An antibody Fv against a nuclear transport factor 2 family protein

The starting design was an antibody Fv, modelled with loops from both chains resting across helices and strands of its target, a nuclear transport factor 2 family protein from Hydrogenophaga.

The starting sequences were: VH: QITLKESGPTLVKPTQTLTLTCTFSGFKLDFYGNGVSWIRQPPGKALEWLASIQRKDKKDYNPSLKSRLTVTKDTSKNQVVLTMTNMDPVDTATYYCARGVQFTPDYWGQGTLVTVSS VL: DIQMTQSPSSLSTSVGDRVTITCRASQDVYIGLAWYQQKPGKAPKLLIYDARNLQSGVASRFSGSGSGTDFTFTISSLQPEDVATYFCQQALRKHLTFGQGTKLEIK

The target sequence was: MTPLEHARELIERFIRAVNNGDADAAQRCLTPDVQLVFPGPTRFQRVADFLALSGPRYQRVAYTYGAMELAQSHQGHTVVFAQGTVSGVFANDQAFDGVRYIDRFDIDNGLIASKEVWSDMADRMRRLGV

Every structure and every change in binding was predicted by computation, and none was checked by measurement. Binder residues carry H: for the heavy chain or L: for the light, while target residues have no prefix. Numbering runs sequentially along each chain and follows no antibody scheme.

In the middle of the site lay the target's Arg60. It formed a salt bridge with L:Asp50, made a hydrogen bond to the backbone of L:Ala91, and lay against H:Gln102 and H:Phe103 of CDR-H3. On one side, H:Phe31 and H:Tyr32 of CDR-H1 met a largely helical surface. On the other, L:Tyr30, L:Leu92 and L:Arg93 faced the stretch from Val89 to Asp97. This design served as the first reference, meaning the best design so far, on which each variant was built and against which it was judged.

The first variant changed H:phenylalanine 31 to proline and L:leucine 92 to isoleucine. As long as both swaps were included, the binder was predicted to fall far short of the reference. H:Phe31 had rested against Gly21, Ala23, Ala48 and Leu51, and L:Leu92 against Val89, but the variant could not be placed reliably on the target. Proline restricts a loop's backbone and isoleucine branches close to it, so either might have disturbed the fit.

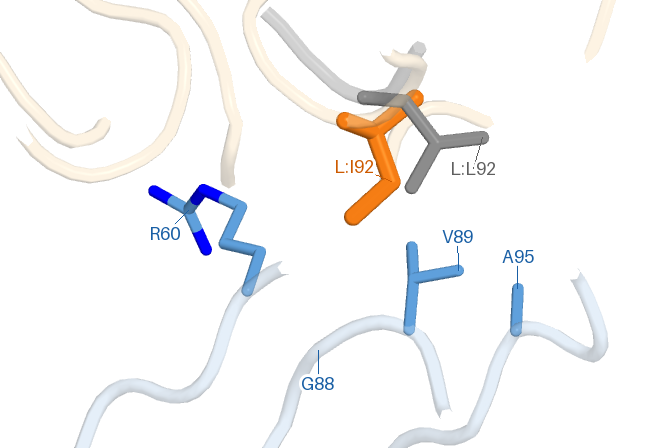
L:leucine 92 to isoleucine is shown near Arg60, Val89 and Ala95, with the old side chain gray, the new one orange and target residues blue. Only one of the repeated predictions is pictured each time, with dashes for its possible hydrogen bonds; the description keeps to bonds found in a majority of the models.

The next swap was H:phenylalanine 103 to threonine, and this variant's computed affinity was far lower than that of the reference. The ring had lain against Gln59 and Arg60, and without it no dependable pose emerged. An aromatic face can cover the long stems of such polar residues, and threonine was probably too small to do so.

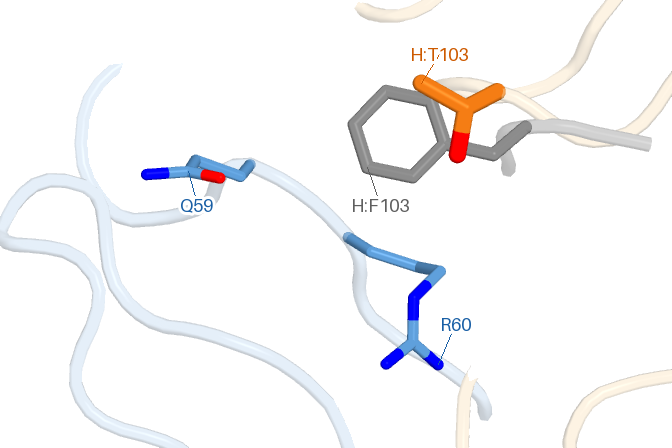
H:phenylalanine 103 to threonine is shown beside the target's Gln59 and Arg60.

Changing H:phenylalanine 103 to glutamine seemed to diminish predicted affinity sharply. Again the binder found no convincing position. Glutamine reaches farther than threonine, so the two results suggested that Gln59 and Arg60 favored a broad, nonpolar surface that added length could not supply.

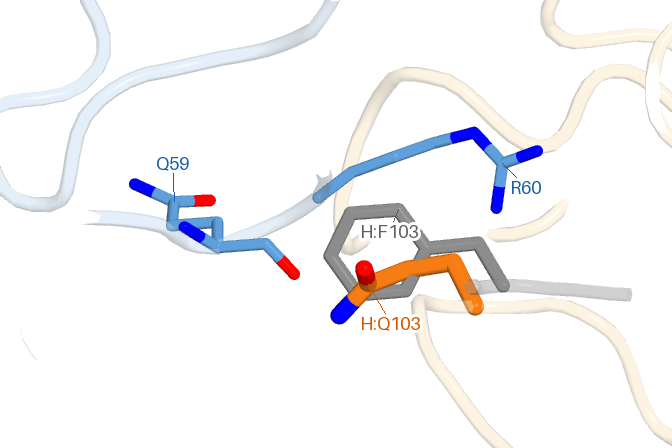
H:phenylalanine 103 to glutamine is shown with the target's Gln59 and Arg60.

In CDR-L3, swapping L:arginine 93 to glutamine rendered the modelled binder much less potent at binding. The arginine had held Asp93 through both a salt bridge and a hydrogen bond to its backbone. Glutamine is shorter and uncharged, which was a plausible reason for the loss, although the new pose was too uncertain to inspect.

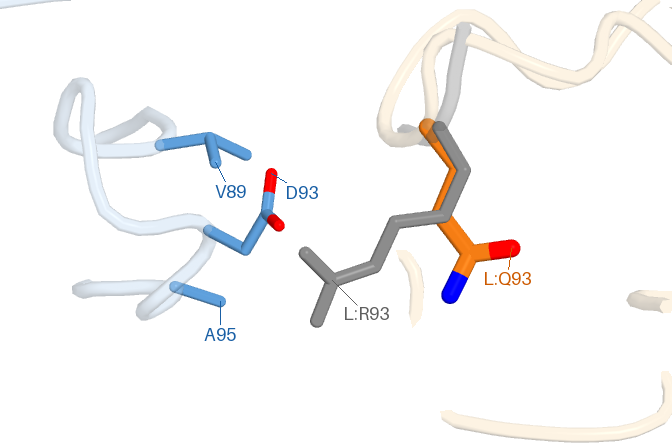
L:arginine 93 to glutamine is shown near the target's Val89, Asp93 and Ala95.

If L:tyrosine 30 was changed to leucine, the target was expected to find the binder a tighter partner. In CDR-L1, the tyrosine had touched Ala95 and Asp97, whereas leucine touched only Asp97. The smaller side chain may have fitted more easily, but the contacts alone did not explain the gain. This variant became the reference.

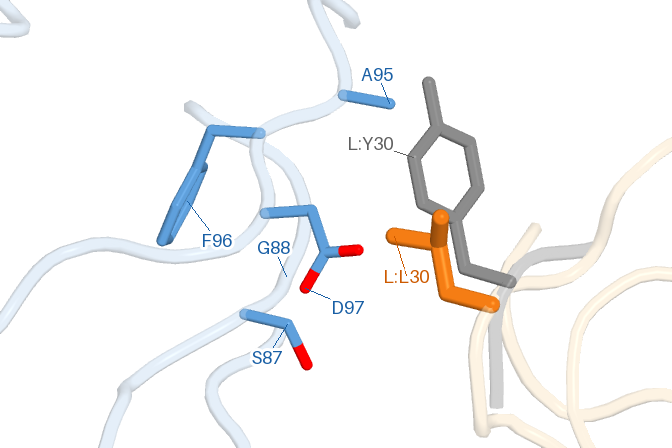
L:tyrosine 30 to leucine is shown with target residues including Ala95, Phe96 and Asp97.

When introduced into that binder, H:glycine 33 to tyrosine improved predicted binding. Glycine had made no lasting contact, while the new ring reached Gly55 and Val61. Nearby, H:Phe31 picked up contacts with Gly21 and Asp22, and H:Asn34 gained a hydrogen bond to the backbone of Asn20. The tyrosine apparently filled unused space and helped seat the rest of CDR-H1. It was carried forward with L:Leu30.

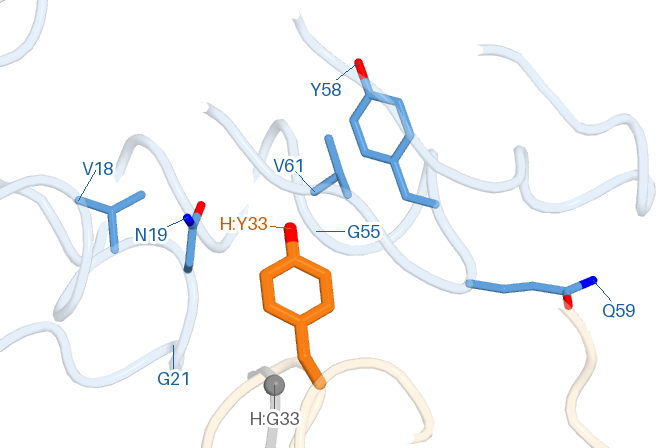
H:glycine 33 to tyrosine is shown among target residues including Asn19, Gly55 and Val61.

With L:leucine 92 to valine included, the binder was predicted to underperform the new reference. Leucine had been nestled against Val89 and Ala95, but valine only grazed Arg60 and Val89, and H:Phe103 lost its contact with Arg60. Valine is also hydrophobic, so the likely trouble was its shorter reach or its branching next to the backbone, a feature shared by the isoleucine tried earlier. Leucine stayed.

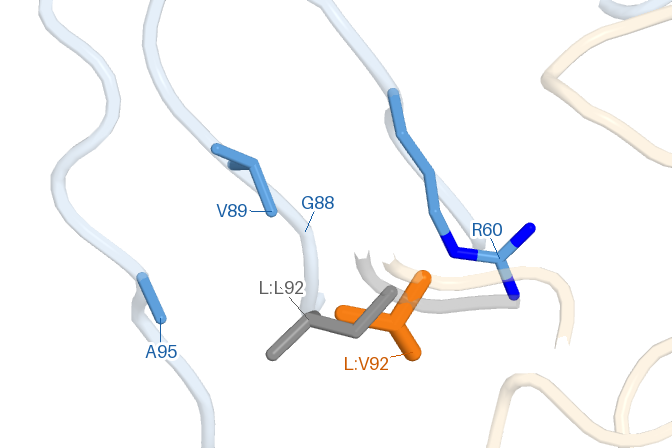
L:leucine 92 to valine is shown near the target's Arg60, Val89 and Ala95.

Then came L:glutamine 55 to glutamate, in CDR-L2. This variant's predicted affinity was about the same as that of the reference. Neither side chain engaged the target steadily, so the added charge appeared to have no partner there. The reference was left as it was.

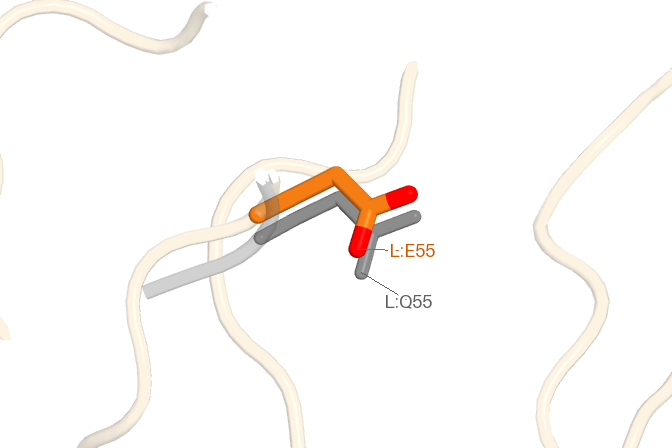
L:glutamine 55 to glutamate is shown with no target residue near enough to be drawn.

Together, H:tyrosine 32 to glutamine and H:tyrosine 33 to serine seemed to diminish computed affinity greatly. H:Tyr32 had covered Leu51, Ala52, Gly55 and Pro56, but glutamine lay against Gly21, Asp22 and Ala23 instead. Serine gave up the contacts of H:Tyr33 with Gly55 and Val61 and merely brushed Gly21. H:Phe31 also lost Asp22, and H:Asn34 lost its bond to Asn20. Without its two tyrosines the loop appeared to slip off the helical patch, though the share of each swap could not be separated. Neither was kept.

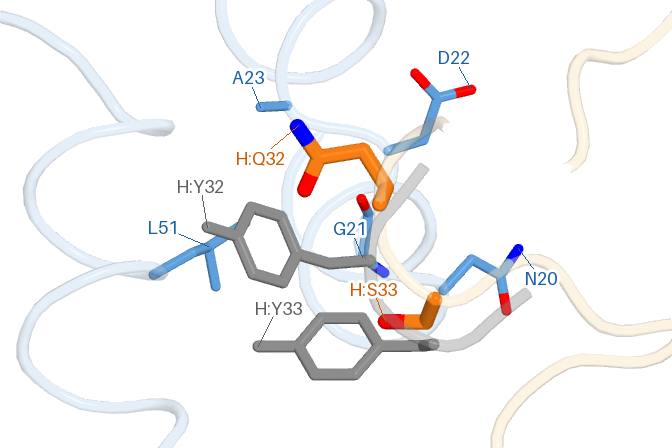
H:tyrosine 32 to glutamine and H:tyrosine 33 to serine are shown near the target's Gly21, Asp22, Ala23 and Leu51, with the old binder laid onto the new pose.

Another pair, H:glutamine 102 to isoleucine and L:leucine 30 to histidine, rendered the Fv a far weaker binder in the prediction. In the reference, H:Gln102 had hydrogen-bonded to the backbones of Asn19 and Val61 while leaning on Arg60 and Val61, and L:Leu30 had by then come to lie along Ala95, Phe96 and Asp97. The variant gave no trustworthy pose. An isoleucine side chain cannot make those hydrogen bonds, but the more polar histidine may also have contributed.

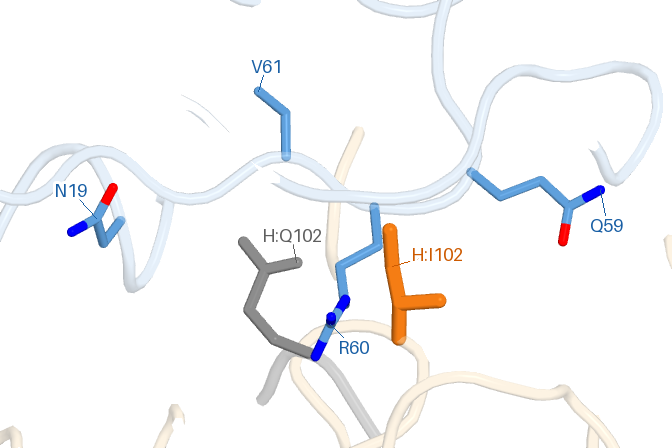
H:glutamine 102 to isoleucine is shown with the target's Asn19, Gln59, Arg60 and Val61.

If H:phenylalanine 31 to lysine and L:glutamine 55 to glutamate were engineered in together, the target was predicted to find the binder a tighter partner. Lysine kept the contacts with Gly21 and Asp22, where a positive charge might suit the acidic neighbor, although no salt bridge appeared there. L:Glu55 now formed a salt bridge with Arg16, which the glutamine had not engaged. In addition, the framework residue L:Tyr49 gained a hydrogen bond to Arg16, and H:Tyr33 reached Asn19. Since the glutamate alone had made little difference, the gain presumably came from the lysine or from the combination. Both swaps entered the reference.

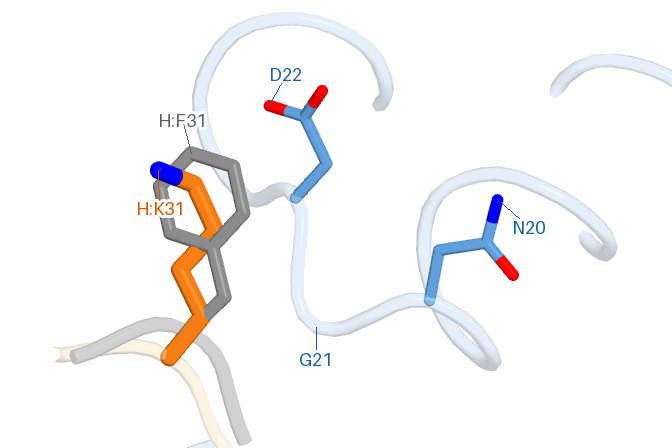
H:phenylalanine 31 to lysine is shown beside the target's Asn20, Gly21 and Asp22.

When introduced into this binder, H:glutamine 102 to asparagine severely impaired modelled binding. Asparagine still lay against Arg60 and bonded to the backbone of Val61, but the hydrogen bond to Asn19 was gone. H:Tyr33 also lost Asn19, and a contact gained between L:Leu92 and Ala95 did not compensate. The same amide on a stem one carbon shorter apparently could not span the gap between Asn19 and Val61.

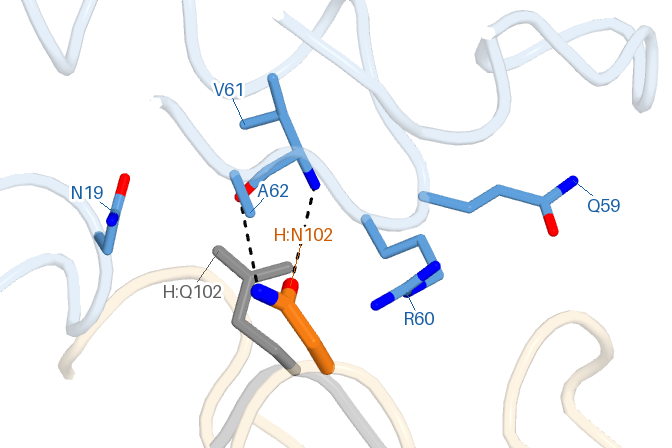
H:glutamine 102 to asparagine is shown with target residues including Asn19, Arg60 and Val61.

As long as it carried H:tyrosine 33 to valine, the binder was expected to trail the reference by a wide margin. Tyrosine had reached Asn19 and Val61, whereas valine met only Gly21. H:Lys31 came away from Gly21 and Asp22, and H:Tyr32 from Leu51, although H:Gln102 gained contact with Val61 and L:Ile31 with Ala62. Like glycine and serine, valine probably lacked the reach to seat the loop as tyrosine did.

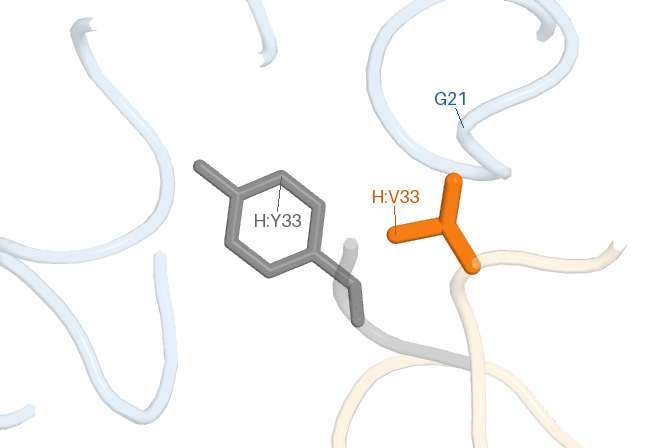
H:tyrosine 33 to valine is shown beside the target's Gly21, with the old binder laid onto the new pose.

With L:arginine 93 changed to leucine, the variant's computed affinity was lower than that of the reference. Leucine lost the salt bridge and hydrogen bond to Asp93 and only skimmed Val89. The neighboring L:Lys94 took up a salt bridge with Asp93, which may have cushioned the loss compared with the earlier glutamine swap. Both results pointed to a preference for positive charge here.

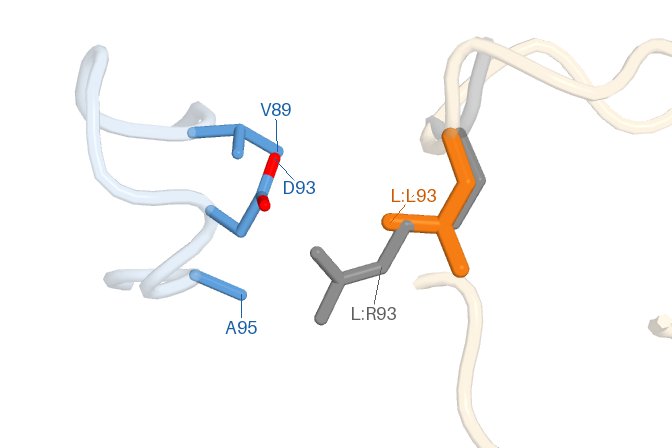
L:arginine 93 to leucine is shown near the target's Val89, Asp93 and Ala95.

The best design overall therefore combined L:tyrosine 30 to leucine, H:glycine 33 to tyrosine, H:phenylalanine 31 to lysine and L:glutamine 55 to glutamate. It was predicted to bind far better than the start, and its interface was modelled with confidence.

Its sequences were: VH: QITLKESGPTLVKPTQTLTLTCTFSGFKLDKYYNGVSWIRQPPGKALEWLASIQRKDKKDYNPSLKSRLTVTKDTSKNQVVLTMTNMDPVDTATYYCARGVQFTPDYWGQGTLVTVSS VL: DIQMTQSPSSLSTSVGDRVTITCRASQDVLIGLAWYQQKPGKAPKLLIYDARNLESGVASRFSGSGSGTDFTFTISSLQPEDVATYFCQQALRKHLTFGQGTKLEIK

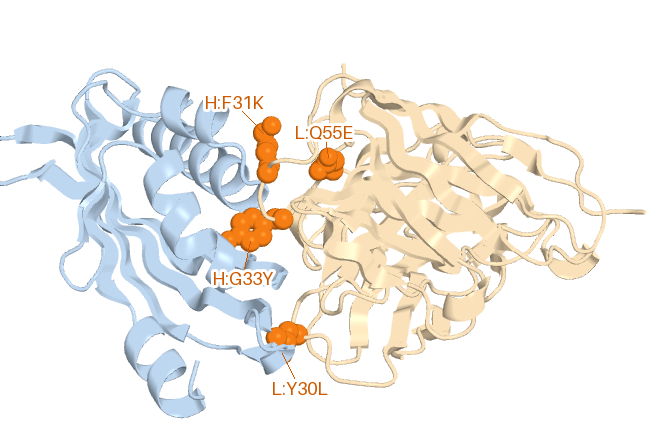
The whole final complex is shown with the target pale blue, the binder pale orange and the side chains that differ from the start as orange spheres.

Taken together, the predictions favored a binder centered on Arg60, with an aromatic ring at H:Phe103 and the full length of H:Gln102 linking the backbones of Asn19 and Val61. L:Asp50 and L:Ala91 also held Arg60, though neither was varied. In CDR-H1 they favored large rings, with H:Tyr33 against Asn19 and Val61 and, on less direct evidence, H:Tyr32 over Leu51, Gly55 and Pro56. In the light chain they favored L:Leu30 beside Asp97, L:Leu92 against Val89, and the positive charge of L:Arg93 at Asp93. H:Lys31 near Asp22 and L:Glu55 at Arg16 were favored as a pair. The changes to avoid were trading the rings of H:Tyr33 or H:Phe103 for smaller side chains, removing the charge of L:Arg93, and shortening H:Gln102 or L:Leu92, even to a close chemical relative.